A nanobody against a PadR family regulator

An arginine stands beside a glutamate on the strands of the target, a PadR family transcriptional regulator from Thermoprotei. Next to this charged pair lies a nonpolar patch of proline, valine and phenylalanine.

Target sequence: MSDTKALERLRKKLTIENLWLYIIKIMMDEAKPLKAYDLKVKLRERFEINPPAVTVYTVIYRMNREGLLVKRVVKEETFYEPTNKGIEAFKQGVLFIEETLAKLKI

Starting nanobody: EVQLVESGGGLVQAGGSLRLSCAASGSIGSILWMGWYRQAPGKQRVVVASISDQGVRLYSNSVKGRFTISRDNAKNTVYLQMNSLKPEDTAVYYCWLWDSAGGNYWGQGTQVTVSS

Computed backbone of the complex, before any changes:
Amino acid sequence: MSDTKALERLRKKLTIENLWLYIIKIMMDEAKPLKAYDLKVKLRERFEINPPAVTVYTVIYRMNREGLLVKRVVKEETFYEPTNKGIEAFKQGVLFIEETLAKLKI
Amino acid sequence: EVQLVESGGGLVQAGGSLRLSCAASGSIGSILWMGWYRQAPGKQRVVVASISDQGVRLYSNSVKGRFTISRDNAKNTVYLQMNSLKPEDTAVYYCWLWDSAGGNYWGQGTQVTVSS
């Protein structure tokens, strides 16, 4: 049996449509700058989220414009690391999810 | 050639404190990130804390609120102040850094043992 459309929308809202949460989490867990490819691989490995590469770059671009991460170029390669703003946004996002889950529990 | 030398490990009772230091020497570019990883017996090496040249500090959830990372750029040294230590914090603690030339370097490790 497949999921209902409502459940499918929920899964997308909590994963692919808010990929920034998982990208920040990965960067925090690795505690070092990462390439976009590393982020794509770790999204799949740790969260079973397998976005197209273009989606990862699009989200990284938006996160950079919002000040949630910054890039560094080292030896002609681009690396990404979180900002304090990005870490704070992540913490507030997780707190919101925890509070929401607590209200929904049966 | 780059060397990282950790110090400050030892035996301490639960609830106690230790301060780890790690000094980097040798042919290093600008240090972008420094940090601490730890490895408990039979477990994989995991991150404890890291700090960037821009002052971004990252902590694992298990140490948040108890450990504080800082760095002294003039001495190429990173510190880990470990308070409210628990037996679960027992591990070999490794210093790590990443420099502007793309080098990743690890220290030899220092043992921290927290007894109940």
């Amino acid at each position: 049996m497949s999921d209902t459309k409502a459940l499918e929308r929920l899964r997308k809202k909590l994963t692919i449509e808010n990929l920034w949460l998982y990208i920040i989490k990965i960067m925090m867990d690795e505690a070092k700058p990462l390439k976009a490819y590393d982020l794509k691989v770790k999204l799949r490995e740790r969260f079973e989220i397998n976005p197209p590469a273009v989606t990862v770059y699009t989200v990284i671009y938006r996160m950079n414009r919002e000040g949630l991460l910054v890039k560094r170029v080292v030896k002609e390669e681009t690396f990404y690391e979180p900002t304090n703003k990005g870490i704070e946004a992540f913490k507030q996002g997780v707190l919101f999810i925890e509070e929401t889950l607590a209200k929904l529990k049966i | 050639e780059v060397q990282l030398v950790e110090s400050g490990g030892g035996l301490v009772q639960a609830g106690g404190s230790l301060r780890l230091s790690c000094a980097a020497s040798g042919s290093i570019g600008s240090i972008l990130w420094m940090g601490w990883y730890r490895q408990a017996p039979g477990k994989q090496r995991v991150v404890v804390a890291s700090i960037s040249d821009q002052g971004v500090r990252l902590y694992s959830n298990s140490v948040k609120g108890r450990f504080t990372i800082s760095r002294d750029n003039a001495k190429n040294t990173v510190y880990l102040q470990m308070n409210s230590l628990k037996p679960e914090d027992t591990a070999v603690y490794y210093c790590w850094l990443w420099d502007s030339a793309g080098g990743n370097y690890w220290g030899q490790g220092t043992q921290v043992t927290v007894s109940s």

Structures and outcomes alike are computed, not measured, and reflect how a prediction model judges each variant's interface. Numbering is sequential along each chain, and all edits are to the nanobody.

Initially, binder Asp53 forms a salt bridge with target Arg72, and binder Trp33 hydrogen-bonds to target Glu81. Binder Trp98 covers the target's Pro33, Val74 and Phe79. Each variant is compared with the parent sequence, the best design so far.

1. Threonine in place of Ser50, histidine in place of Leu58 and arginine in place of Gly102 are predicted to destabilize the complex greatly. Ser50 normally hydrogen-bonds to the backbone of target Ala31, while Leu58 rests against target Met28, Ala31 and Pro82. Added branching and polarity may disturb this corner, but no reliable pose emerges.

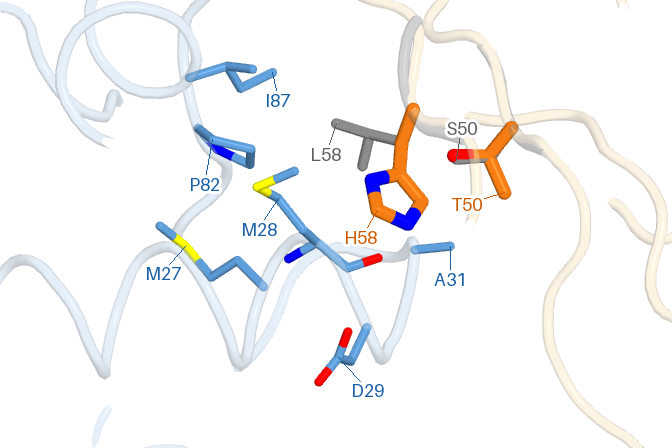
Histidine in place of Leu58 and threonine in place of Ser50, overlaid on the parent's pose (old side chains gray, new orange), with target Met28, Ala31 and Pro82 in blue. Throughout, dashed lines are the polar contacts of just the one model drawn; only those that persist from model to model count as bonds in the text.

2. With methionine in place of Trp33 and isoleucine in place of both Ser50 and Val56, strong destabilization is predicted. The model cannot place this binder confidently. Neither Met33 nor Ile50 can supply its predecessor's side-chain hydrogen bond, a plausible cause.

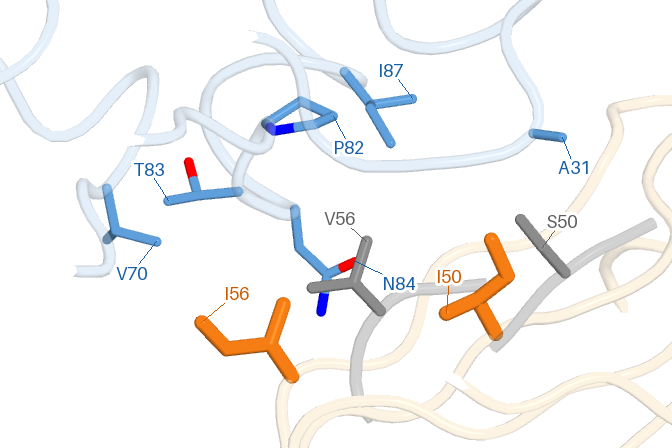
Isoleucine in place of Val56 and Ser50, with target Ala31 and Thr83.

3. Histidine in place of Tyr59, valine in place of Trp98 and lysine in place of Ala101 are predicted to stabilize the complex. Val98 gives up most of the nonpolar patch, but binder Trp33 gains target Arg72, Val74 and Phe79, perhaps using the vacated room. His59 and Lys101 only graze the target. All three edits are carried forward.

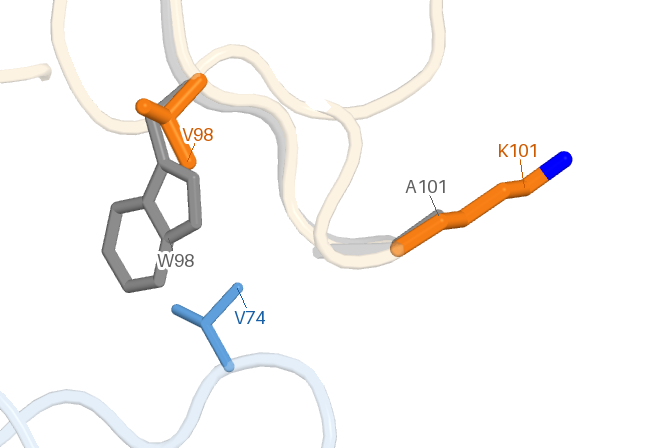
Valine in place of Trp98 and lysine in place of Ala101, with target Val74 and the old binder overlaid on the new pose.

4. Aspartate in place of both Ser30 and Gly102, lysine in place of Gln54 and alanine in place of Arg57 bring predicted stabilization. Binder Val98 now settles against target Val74. Asp102 may complement nearby target Lys75, although no salt bridge appears, and positions 30 and 57 make no lasting contact. This becomes the parent sequence.

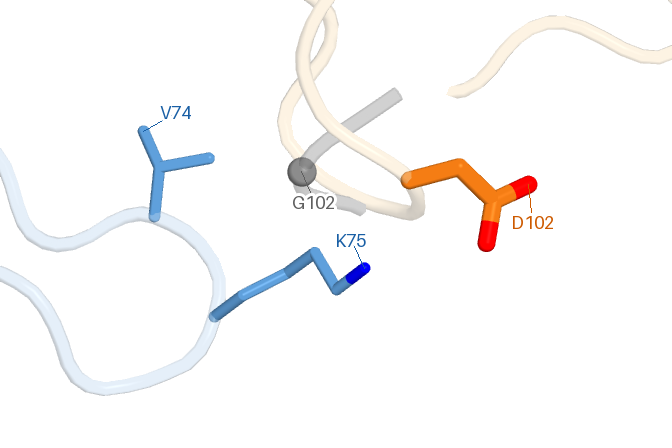
Aspartate in place of Gly102, with target Val74 and Lys75.

5. Glycine in place of Val56, phenylalanine in place of Leu58, proline in place of Val98 and tyrosine in place of Asp102 are predicted to destabilize the complex severely. Three packing residues change at once, including Val56, which lies against target Thr83. Without a dependable pose, the cause stays open.

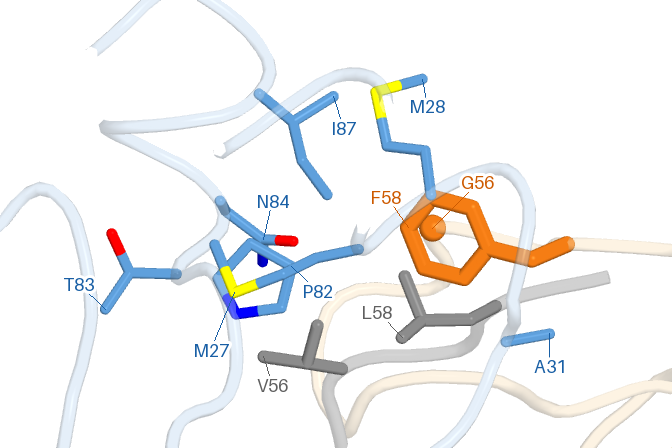
Phenylalanine in place of Leu58 and glycine in place of Val56, with target Met28, Pro82 and Thr83.

6. A variant with serine in place of both Gly29 and Asp99 and aspartate in place of Asn104 is predicted to stabilize the complex. The edited residues gain no contacts, but binder Ser100 forms a backbone-to-backbone hydrogen bond with target Lys75, suggesting an adjustment of the CDR3 loop. These edits are kept.

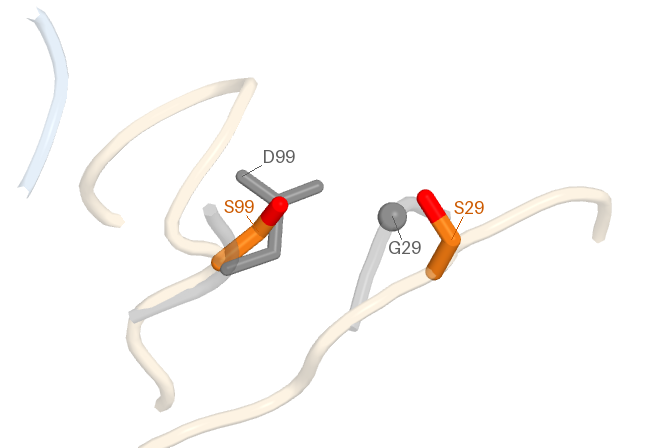
Serine in place of Asp99 and Gly29, with no target residue near enough to draw.

7. Glutamate in place of Asp53, tyrosine in place of Ser100 and arginine in place of Gly103 are predicted to destabilize the complex sharply. The salt bridge survives, but Tyr100 trades the backbone bond to target Lys75 for a hydrogen bond to target Arg72. Binder Trp96 and Val98 also lose their packing on the nonpolar patch, which may add to the cost.

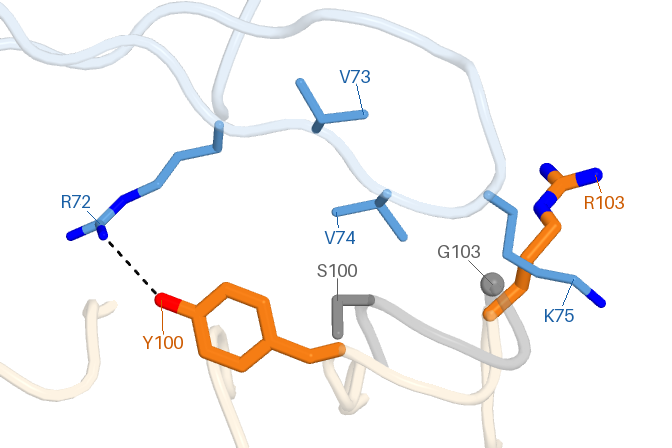
Tyrosine in place of Ser100 and arginine in place of Gly103, with target Arg72 and Lys75.

8. For phenylalanine in place of Trp33, tryptophan in place of Val98 and glycine in place of Asp102, the prediction is heavy destabilization. No credible pose results. Two edits restore starting residues, so suspicion falls on Phe33, which is aromatic but lacks the indole NH to donate to target Glu81.

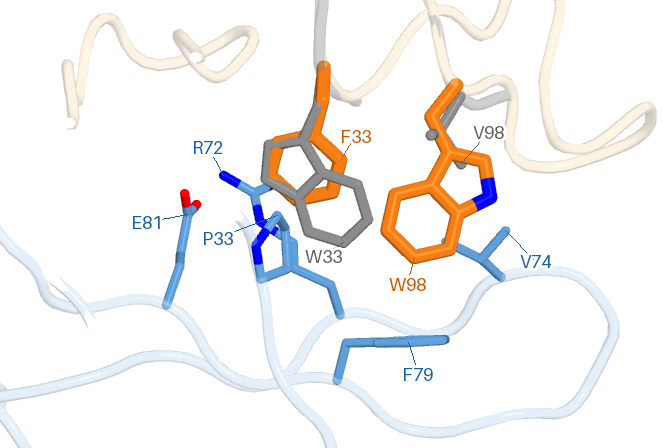
Phenylalanine in place of Trp33 and tryptophan in place of Val98, with target Pro33, Phe79 and Glu81.

9. Asparagine in place of Ser52, valine in place of both Leu58 and His59, and tryptophan in place of Val98 are predicted to destabilize the complex greatly. The pose shifts as Trp98 reclaims the patch and binder Trp33 loses target Arg72, Val74 and Phe79. The shorter Val58 holds only target Met28.

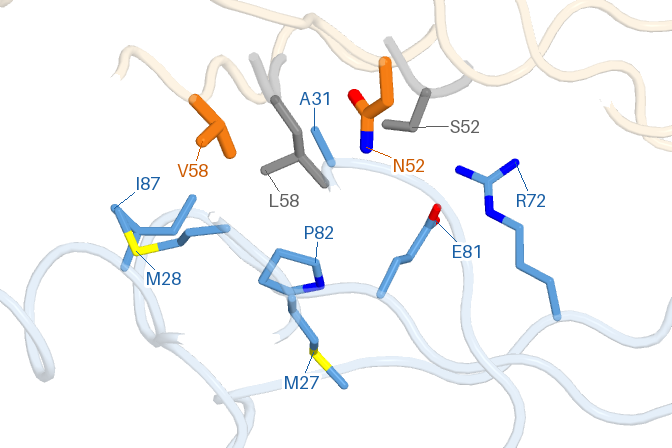
Valine in place of Leu58 and asparagine in place of Ser52, with target Met28, Arg72 and Glu81.

10. Methionine in place of Leu32, leucine in place of Ser100 and serine in place of Gly103 produce a large predicted destabilization. Met32 gains packing against target Arg72 and Val74, but the backbone bond to target Lys75 disappears and binder Trp96 leaves target Pro33. The losses apparently outweigh the gain.

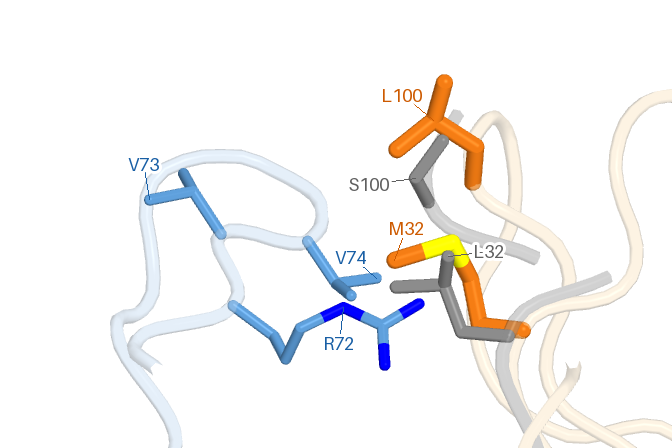
Methionine in place of Leu32 and leucine in place of Ser100, with target Arg72 and Val74.

11. Serine in place of Trp33, arginine in place of Lys54 and aspartate in place of Ser99 are predicted to destabilize the complex strongly. Ser33 merely brushes target Pro33 and Glu81, probably too small to replace the indole. Arg54 leans on target Arg72, bringing positive charges together.

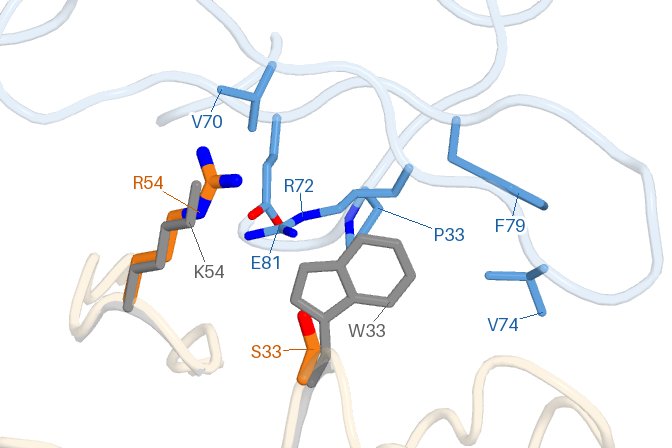
Serine in place of Trp33 and arginine in place of Lys54, with target Pro33, Arg72 and Glu81.

12. With glutamate in place of Trp33, arginine in place of Ser52, valine in place of Ser99 and methionine in place of Gly103, severe destabilization is predicted. The binder's position is uncertain. Besides the loss of the indole, Glu33 could repel target Glu81, and Arg52 could repel target Arg72.

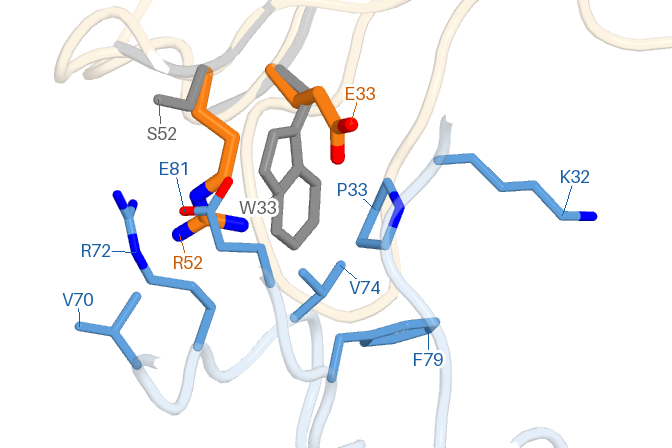
Glutamate in place of Trp33 and arginine in place of Ser52, overlaid on the parent's pose, with target Arg72 and Glu81.

13. Threonine in place of His59, leucine in place of Val98 and asparagine in place of Asp102 leave predicted stability about unchanged. Leu98 reaches target Pro33 as well as Val74, while binder Trp33 loses target Arg72, Val74 and Phe79. New packing, including binder Leu58 against target Ile87, may compensate. The parent sequence is retained.

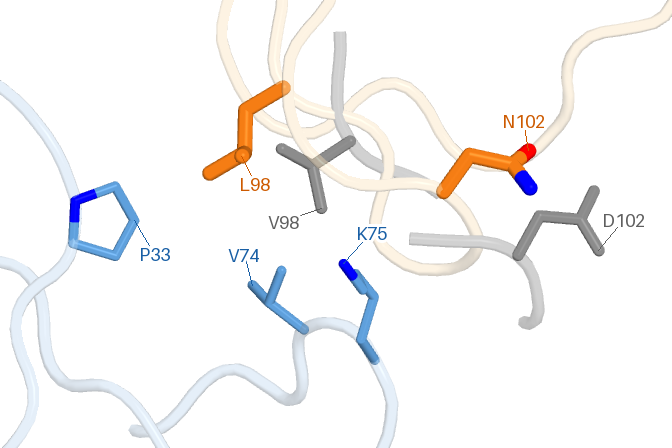
Leucine in place of Val98 and asparagine in place of Asp102, with target Pro33, Val74 and Lys75.

14. Leucine in place of Asp53, valine in place of Leu58 and glutamate in place of Asp102 are predicted to destabilize the complex greatly. The salt bridge to target Arg72 is gone, and Val58 falls short of target Pro82. A new hydrogen bond from binder Ser52 to target Glu81 seems insufficient to offset this.

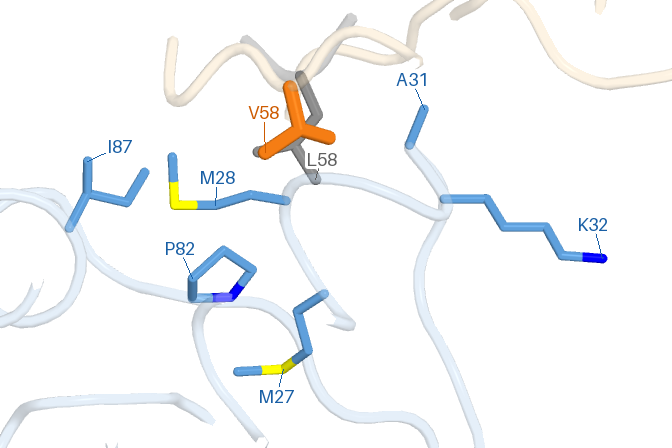
Valine in place of Leu58, with target Met28, Ala31 and Pro82.

15. Valine in place of Leu32, isoleucine in place of Ser52, glycine in place of Ser99 and serine in place of Asp102 are predicted to destabilize the complex. Val32 meets target Arg72, and Ile52 meets target Pro33, Glu81 and Pro82. Yet binder Leu58, Trp96 and Val98 each lose packing, so the new contacts may compete with the old.

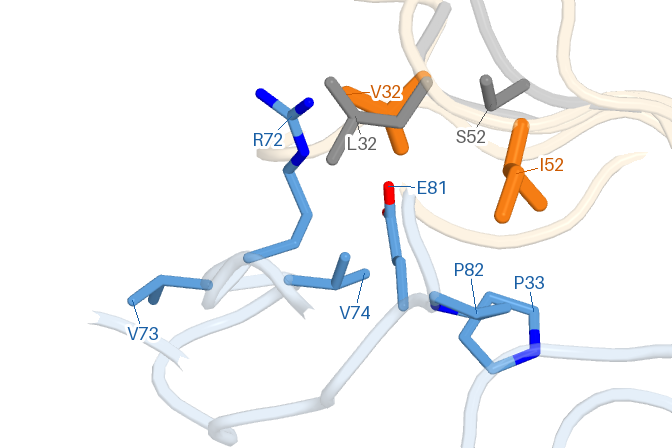
Isoleucine in place of Ser52 and valine in place of Leu32, with target Pro33, Arg72 and Glu81.

16. Aspartate in place of Val56, tyrosine in place of Leu58 and threonine in place of Gly103 give a steep predicted destabilization. By now Val56 only skirts the target. Tyrosine may fit poorly in leucine's niche among target Met28, Ala31 and Pro82, though no trustworthy pose confirms it.

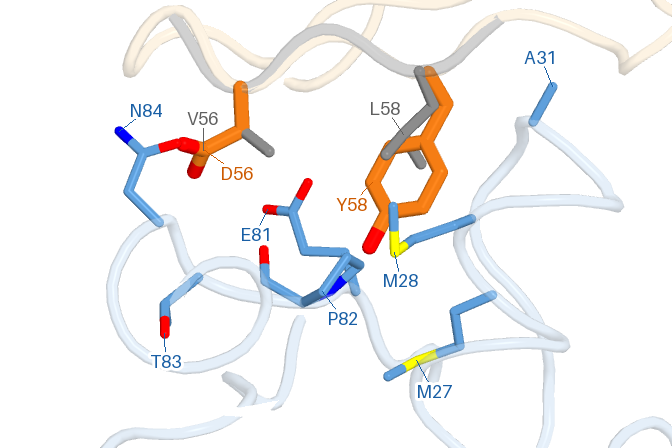
Tyrosine in place of Leu58 and aspartate in place of Val56, overlaid on the parent's pose, with target Met28, Ala31 and Pro82.

17. Glutamate in place of Asp53, phenylalanine in place of Leu58 and aspartate in place of Lys101 are predicted to destabilize the complex strongly. The salt bridge persists. Phe58 leaves target Met28 and spreads onto target Lys32, Pro33 and Glu81, possibly crowding binder Trp33, which loses its packing against that glutamate.

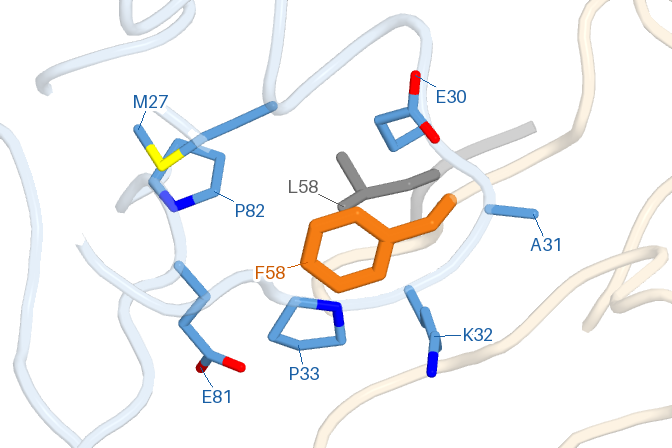
Phenylalanine in place of Leu58, with target Lys32, Pro33 and Glu81.

The best design is variant 6, which also carries the edits of variants 3 and 4. Its complex is confidently modelled and predicted to be far more stable than the starting one.

Final nanobody: EVQLVESGGGLVQAGGSLRLSCAASGSISDILWMGWYRQAPGKQRVVVASISDKGVALHSNSVKGRFTISRDNAKNTVYLQMNSLKPEDTAVYYCWLVSSKDGDYWGQGTQVTVSS

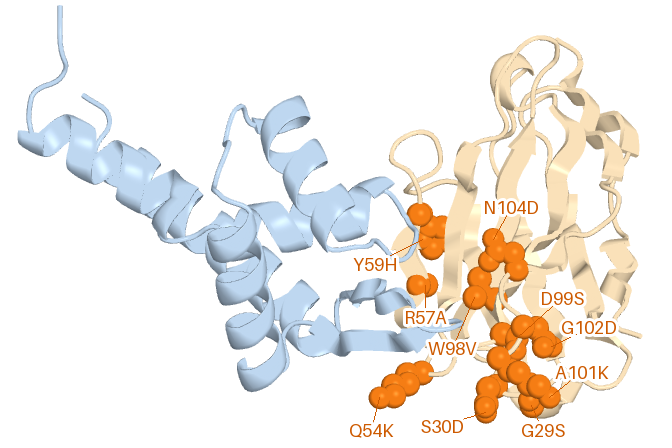
The whole final complex, target pale blue and binder pale orange, with side chains that differ from the start as orange spheres.

Against this target, the predictions favor tryptophan at binder position 33, covering the nonpolar patch and hydrogen-bonding to target Glu81. They favor an aliphatic residue at 98, valine or possibly leucine, and Trp96 against target Pro33. Binder Leu58 suits the niche at target Met28, Ala31 and Pro82, with binder Val47 also resting on that alanine. The favored polar links join binder Ser50 to the target Ala31 backbone, binder Asp53 to target Arg72, binder Lys64 to target Asp29, and the binder Ser100 backbone to that of target Lys75.

The predictions disfavor replacing binder Trp33, Ser50, Asp53, Leu58 or Ser100, although none was edited alone. They also disfavor peripheral packing gained at the expense of the CDR3 backbone bond or the Trp96 contact.